# A helical minibinder against a Rhizobiaceae nodulation protein

The starting design is a 68-residue minibinder that rests two helices against a largely helical surface of a nodulation protein from Rhizobiaceae. All structures and binding effects described here are computed estimates and would need to be confirmed by experiment.

Target sequence: MDEDATAAISRFPDRSRAIRDLMAHNDGFRDMCSDLAVAEAELQKWRTSADPRRDRRIDEYLVLVEELAVEIANTLDAAAVVPFPKR

Starting design: MSEEERLRKIEFAIPALGSIKLGMEAKLNRIGREARRKGLSDEEVEEAVEKVVSKALADMKEAIEEAQ

The two are predicted to dock like this:
Amino acid sequence: MDEDATAAISRFPDRSRAIRDLMAHNDGFRDMCSDLAVAEAELQKWRTSADPRRDRRIDEYLVLVEELAVEIANTLDAAAVVPFPKR
Amino acid sequence: MSEEERLRKIEFAIPALGSIKLGMEAKLNRIGREARRKGLSDEEVEEAVEKVVSKALADMKEAIEEAQ
């Protein structure tokens, strides 16, 4: 149902629960995942394009996808470092 | 250039403009998130936004020029 999570989960399959949890509570994280899904779809479109300038578009989208993936990973790592406190 | 070739070049330009728009939007969203997270100054935000928008505009102009 939530197509925004699919790209992030595909990229970080071992972290699917953390991804879903953050999406429920963090609007910024949800935006990151949505942007990643759009960026990966555009990257795939250019990889199959007949446009003679596709390599430039591919390069630009590869950078964007990687930057979004790093942002997502950093957010997941930050969430993992702050567990529920012990009593 | 034949009419058929000109129309085909226009068909390439339209998807490129859309893709450039989507990439610009994603980069602007990242600037907004980074500004909130790091407390960027108004000047830092303005500089980052101008960079992204200027690049997108240049890419769009290039895509239109090559559709001719």

Binder helix 1 supplies most of the interface. At one end, its Phe12 lies against a target loop. In the middle, its Ser19 hydrogen-bonds to target Glu42, Trp46 and Tyr61, the last through the backbone. At the other end, its Arg30 and Arg33 meet the acidic target residues Asp35, Glu67 and Glu71. Binder helix 2 adds salt bridges to target Arg53, Arg56 and Glu60. Each round is compared with the working design, the best variant up to that point.

## The acidic patch around target Asp35

Round 1 introduces p.Ala26Leu in helix 1, where the alanine sits against target Asp35 and Leu64. Built from the starting design, the variant is predicted to be the stronger binder. Leucine keeps those neighbors and also reaches target Val38 and Ala39, probably filling nonpolar space that a methyl group leaves open. This variant becomes the working design.

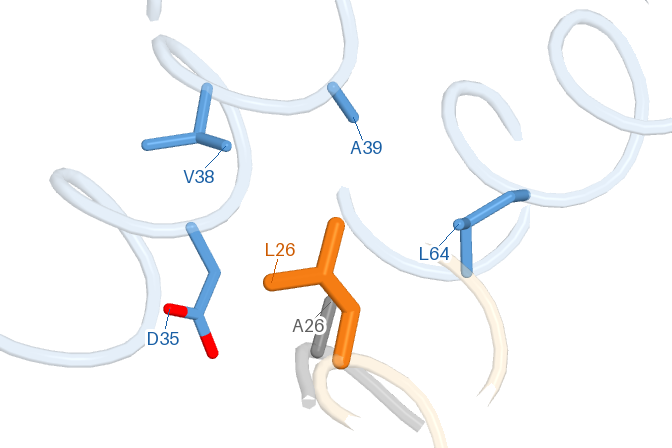
The p.Ala26Leu site with target Asp35, Val38, Ala39 and Leu64, showing the old side chain in gray, the new one in orange and target residues in blue. Each close-up shows one of several predicted models, with close polar atoms joined by dashes; only those that persist from model to model count as bonds in the text.

Round 2 tests p.Arg33Ser, farther along helix 1. The arginine lies against target Gly28 and Met32 and forms salt bridges with Asp35 and Glu71. With serine in place, the design is expected to bind worse. Serine only grazes target Met32, and its short, uncharged side chain cannot replace the salt bridges, which likely explains the decline.

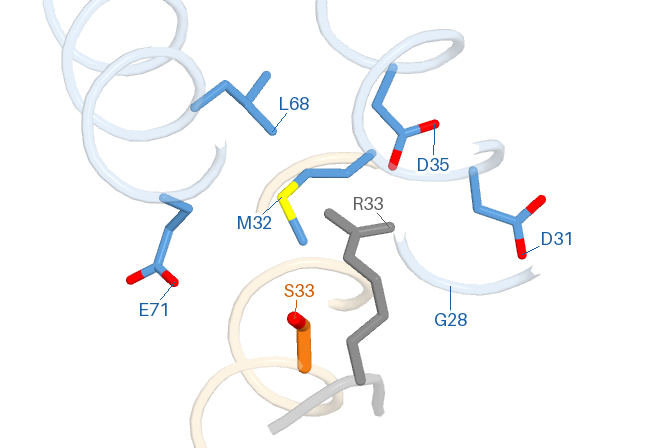
The p.Arg33Ser site with target Gly28, Met32, Asp35 and Glu71.

Round 3 makes p.Arg33Ile, replacing the same arginine that pairs with target Asp35 and Glu71. The predicted effect on binding is strongly detrimental. Isoleucine makes only faint contact with target Gly28 and Asp31. Together, the two replacements suggest that this acidic patch needs reach and positive charge, although the contacts do not explain why isoleucine costs more than serine. The binder keeps Arg33.

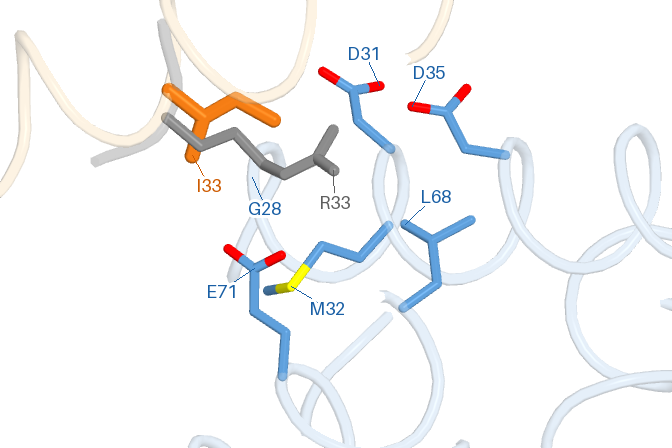
The p.Arg33Ile site with target Gly28, Asp31, Asp35 and Glu71.

## The surface around target Arg56 and Arg57

Round 4 places p.Ile20Tyr in the middle of helix 1, where isoleucine leans on target Arg57. The expected effect is that binding gets much weaker. Tyrosine finds no stable contact with the target. Its large, rigid ring may not fit the space that isoleucine occupies, and the substitution is dropped.

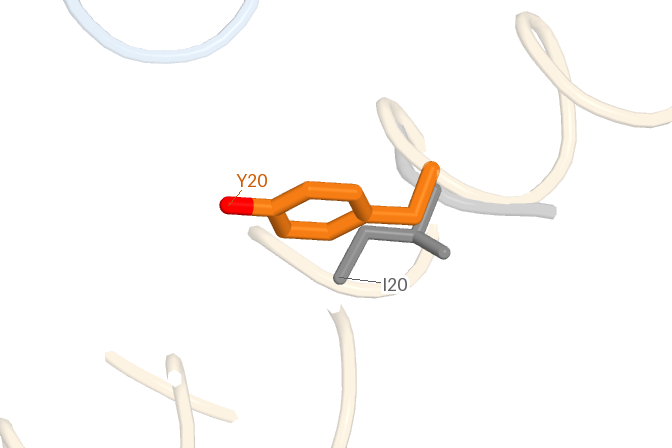
The p.Ile20Tyr site, with the old binder laid onto the new pose and no target residue near enough to draw.

Round 5 turns to helix 2 with p.Glu62Asp, shortening a side chain that forms a salt bridge with target Arg56. The prediction is that binding hardly changes. Aspartate retains the charge but scarcely reaches that arginine, which suggests that this particular bridge contributes little, perhaps because binder Asp59 also pairs with it. The working design keeps Glu62.

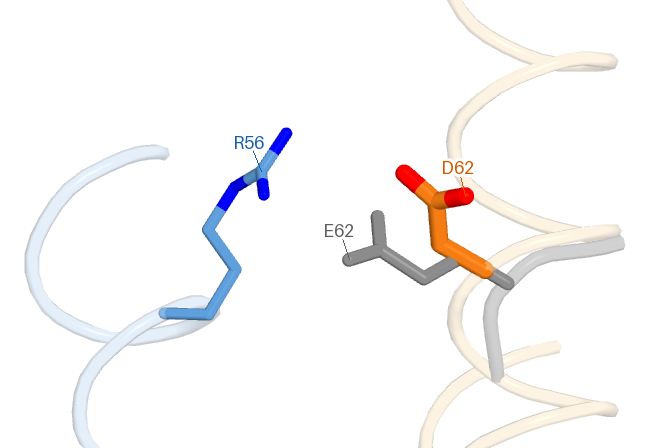
The p.Glu62Asp site with target Arg56.

Round 6 introduces p.Ala16Phe in helix 1, where alanine lightly brushes target Trp46 and Arg57. The substitution is about neutral with respect to predicted affinity. The ring settles against target Trp46, Asp51, Arg53 and Arg57, so there is evidently room for it. The contacts do not show why the added packing brings no gain, and the binder keeps Ala16.

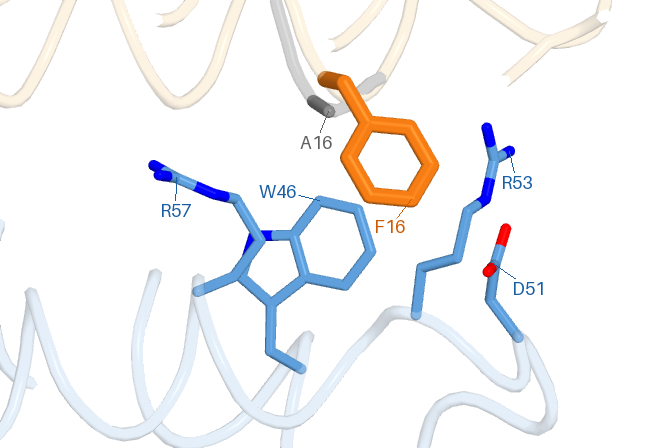
The p.Ala16Phe site with target Trp46, Asp51, Arg53 and Arg57.

## The central face around target Trp46, Tyr61 and Leu64

Round 7 combines p.Gly23Tyr in helix 1 with p.Glu66Ala in helix 2. The glycine makes a backbone hydrogen bond to target Tyr61, while the glutamate, in the working design, rests on target Arg53 and pairs with Arg56. Built from that design, the double variant is predicted to be the stronger binder.

Binder Tyr23 preserves the hydrogen bond and covers target Glu60, Tyr61 and Leu64, while binder Ala66 only skims target Arg53. Elsewhere, binder Lys27 gains a salt bridge to target Glu67. Added packing and the removal of a helix-weakening glycine could both help, but neither substitution can be credited alone. Both are carried forward.

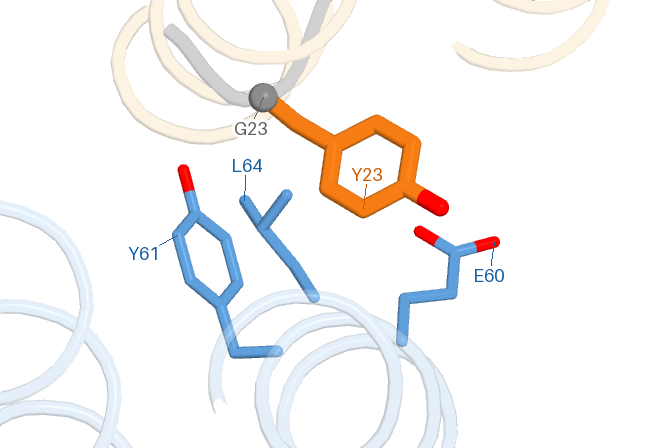
The p.Gly23Tyr site with target Glu60, Tyr61 and Leu64.

Round 8 tests p.Pro15Asp in helix 1, where proline has only marginal contact with target Lys45 and Trp46. With aspartate in place, the design is expected to bind better. The new residue merely grazes target Trp46, so direct contacts do not explain the gain. Proline lacks the backbone amide hydrogen that a helix uses for bonding, and removing it may steady helix 1. Asp15 joins the working design.

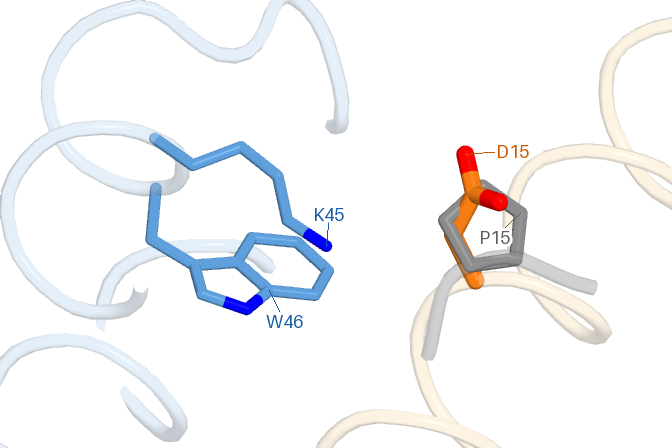
The p.Pro15Asp site with target Lys45 and Trp46.

Round 9 makes p.Tyr23Asn, replacing the ring that lies across target Glu60, Tyr61 and Leu64. The computed effect on binding is roughly neutral. Asparagine still touches target Tyr61 and keeps the backbone hydrogen bond, although binder Lys27 loses its contacts with target Leu64 and Glu67. Neither the ring nor the Lys27 salt bridge therefore seems essential, and simply having a residue other than glycine may matter more. Tyr23 stays in the working design.

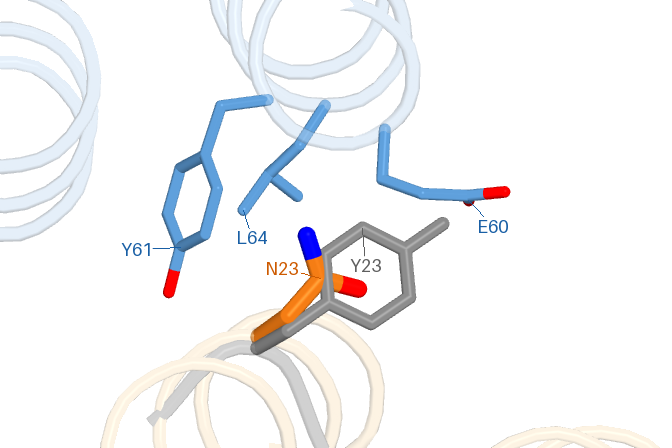
The p.Tyr23Asn site with target Glu60, Tyr61 and Leu64.

Round 10 introduces p.Leu26Arg, where leucine now contacts target Asp35, Ala39 and Leu64. The expected effect is that binding gets neither stronger nor weaker. Arginine lies along target Asp35, Val38 and Leu64 and adds a salt bridge to the aspartate. Its aliphatic stem probably stands in for leucine, while the charge pair may only offset the cost of shedding water. The binder retains Leu26.

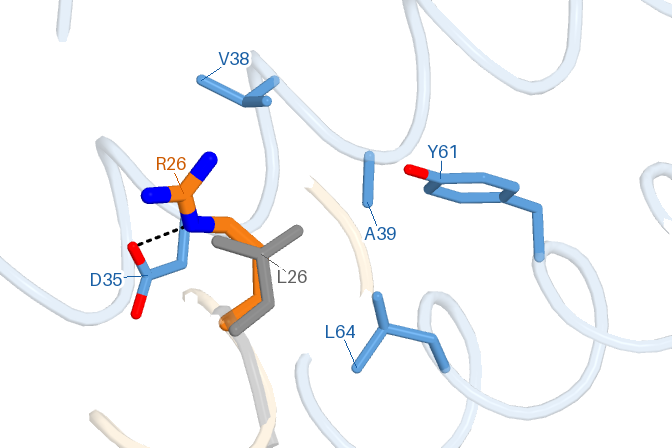
The p.Leu26Arg site with target Asp35, Val38, Ala39 and Leu64.

## The flanks at target Arg57 and Glu42

Round 11 tests p.Ile20Met at the binder residue that rests against target Arg57. The prediction is for essentially unchanged binding. Methionine makes the same contact, suggesting that a flexible nonpolar chain of similar size serves as well as isoleucine. The working design is unchanged.

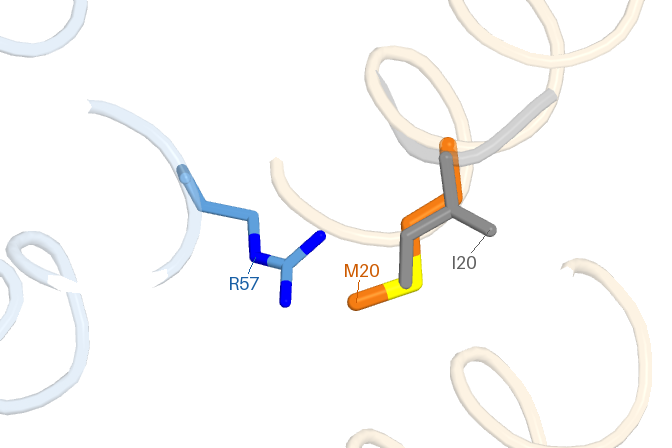
The p.Ile20Met site with target Arg57.

Round 12 pairs p.Ile20Asp with p.Leu22Arg in helix 1. The isoleucine contacts target Arg57, and the leucine contacts target Val38 and Glu42. Together, the substitutions sharply reduce predicted affinity.

Binder Asp20 forms salt bridges with target Arg53 and Arg57, and binder Arg22 keeps leucine's neighbors while pairing with target Glu42. However, binder Phe12 loses target Pro52, binder Ser19 loses its backbone bond to target Tyr61, and binder Lys55 comes near the like charge of target Arg57. The new charge pairs apparently cannot make up for a disturbed fit. The loss cannot be assigned to either substitution alone, and neither is kept.

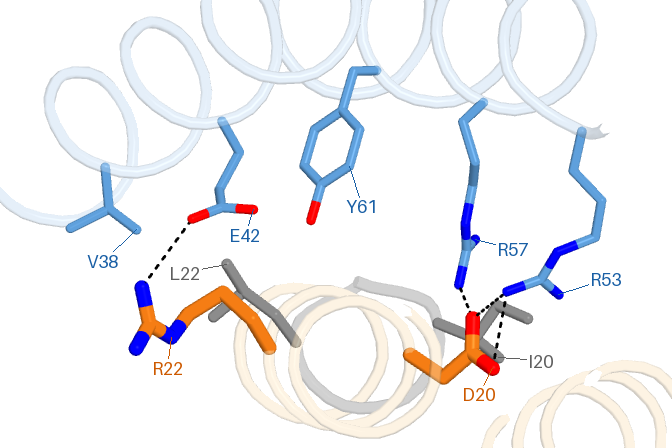
The p.Ile20Asp and p.Leu22Arg sites with target Val38, Glu42, Arg53, Arg57 and Tyr61.

Round 13 makes p.Ile20Gln, again changing the side chain beside target Arg57. Built from the working design, this variant is predicted to be the weaker binder. Glutamine both touches and hydrogen-bonds to that arginine. Because the similarly sized methionine is tolerated, polarity is the likely problem: the bond may not repay the cost of taking an amide out of water. The binder keeps Ile20.

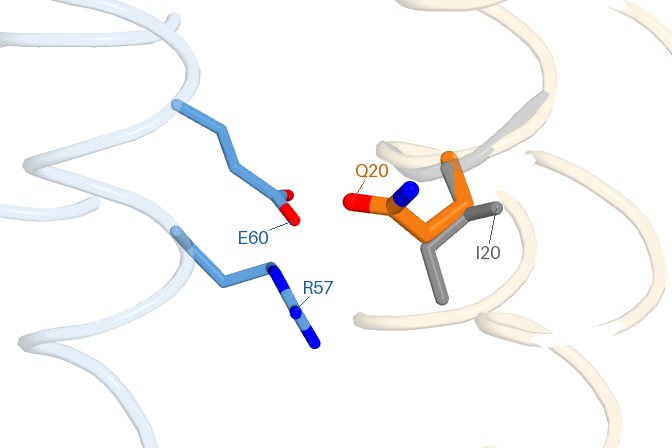
The p.Ile20Gln site with target Arg57 and Glu60.

## The target loop and the acidic end

Round 14 introduces p.Phe12Lys in helix 1, where the ring lies on target loop residues Ala50, Asp51 and Pro52. With lysine in place, the design is expected to bind worse. Lysine only brushes target Asp51 and Pro52, despite carrying a charge opposite to the aspartate's. The loop seems to favor a broad, flat surface over a flexible charged chain, and the binder keeps Phe12.

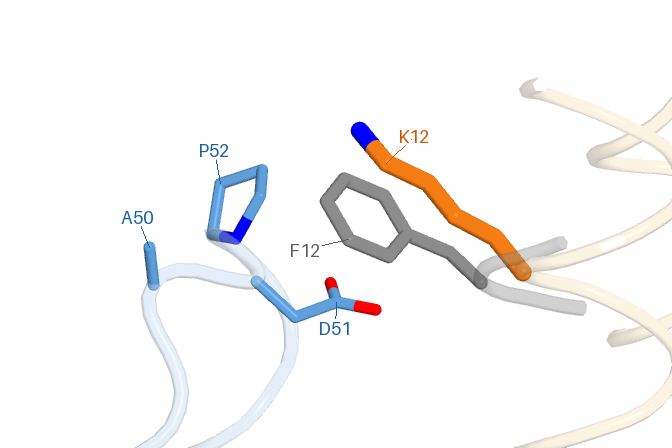
The p.Phe12Lys site with target Ala50, Asp51 and Pro52.

Round 15 tests p.Leu26His at the leucine that sits among target Asp35, Ala39 and Leu64. The modelled effect on binding is detrimental. Histidine contacts target Asp35, Val38 and Leu64, but binder Lys27 and Arg30 lose their packing against target Leu64 and Leu68, respectively. A new hydrogen bond from binder Ser19 to target Lys45 apparently does not compensate. A rigid polar ring may fit here less easily than the aliphatic chains of leucine or arginine, and it is not carried forward.

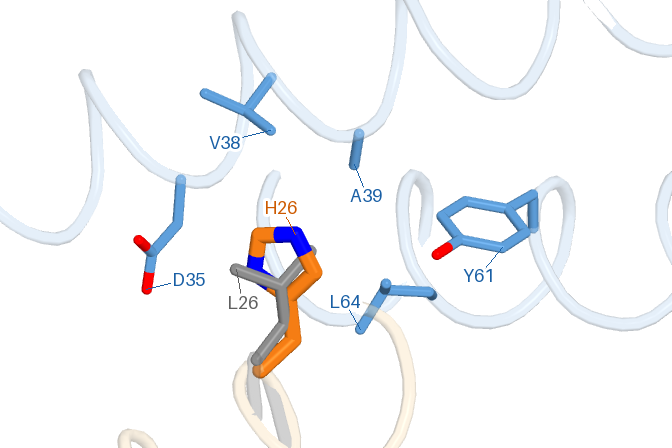
The p.Leu26His site with target Asp35, Val38, Ala39 and Leu64.

Round 16 makes p.Asn29Glu in helix 1, where asparagine hydrogen-bonds to target Asp35. The expected effect is that binding stays about the same. Glutamate gives up the bond and brings a negative charge near that aspartate. The contacts do not explain this tolerance, though nearby binder Arg33 may soften the repulsion. The working design keeps Asn29.

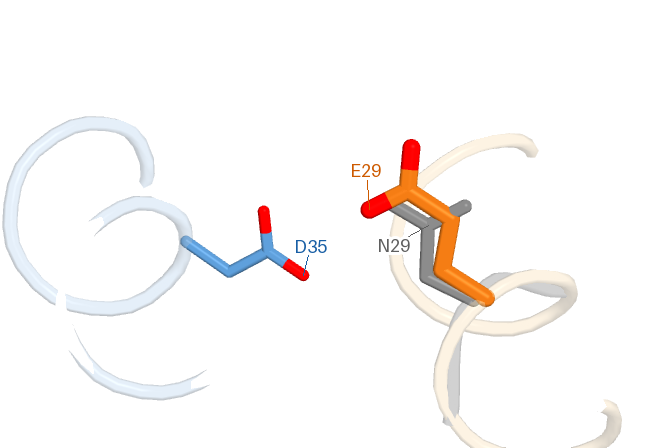
The p.Asn29Glu site with target Asp35.

Round 17 combines p.Ala16Val with p.Arg30Lys, both in helix 1. The alanine just reaches target Trp46, while the arginine lies against target Glu67 and Leu68 and forms salt bridges with Glu67 and Glu71. The prediction is for reduced binding. Valine sits more closely against target Trp46, and lysine retains target Leu68 and Glu71 but loses Glu67. Since position 16 tolerates phenylalanine, the loss of arginine's broad charged group is the likelier cause, although no variant isolates it. Neither substitution is kept.

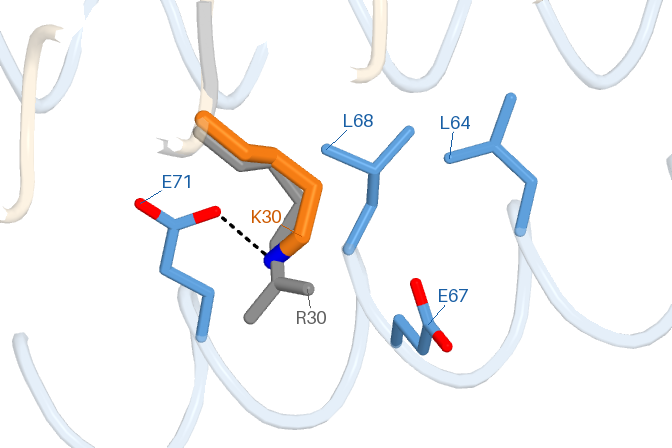
The p.Arg30Lys site with target Leu64, Glu67, Leu68 and Glu71.

Round 18 tests p.Phe12Tyr, adding a hydroxyl to the ring that covers target Ala50, Asp51 and Pro52. The substitution is about neutral with respect to computed affinity. Tyrosine contacts the same loop residues, consistent with the aromatic face being the useful feature. The binder retains Phe12.

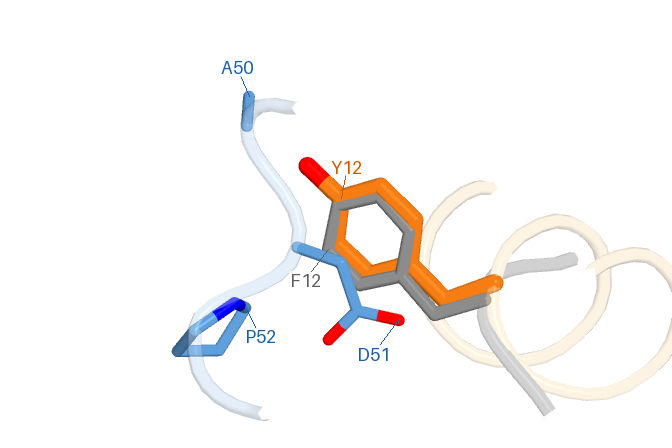
The p.Phe12Tyr site with target Ala50, Asp51 and Pro52.

## The interface as a whole

The best design overall is the working design established in round 8, carrying p.Pro15Asp, p.Gly23Tyr, p.Ala26Leu and p.Glu66Ala. It is predicted to bind far better than the starting design, and its interface is modelled with confidence.

Final design: MSEEERLRKIEFAIDALGSIKLYMELKLNRIGREARRKGLSDEEVEEAVEKVVSKALADMKEAIEAAQ

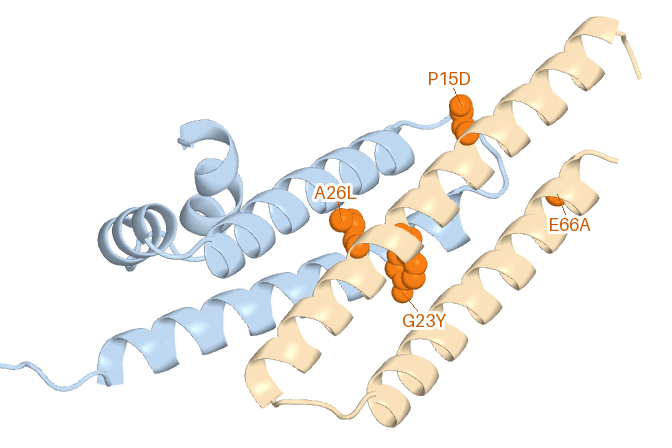
The whole final complex, with the target in pale blue, the binder in pale orange and side chains that differ from the start as orange spheres.

The predictions favor a binder whose main helix presents an aromatic ring at position 12 to the target loop, a medium-sized nonpolar chain at 20 to target Arg57, and leucine or a long aliphatic stem at 26 near target Leu64. They favor arginine at 33, and less certainly at 30, against the acidic patch. Binder Ser19 and Leu22 hold central contacts, but neither is varied on its own. Replacing proline at 15 is favored, as perhaps is replacing glycine at 23, where tyrosine and asparagine fare alike. Binder positions 16, 29 and 62 tolerate the single substitutions tried.

The predictions argue against serine or isoleucine at binder position 33, lysine at 12, histidine at 26, and bulky aromatic or polar residues at 20. They also caution against trading a well-fitting nonpolar side chain for a new hydrogen bond or salt bridge, which brings no predicted gain in any round here.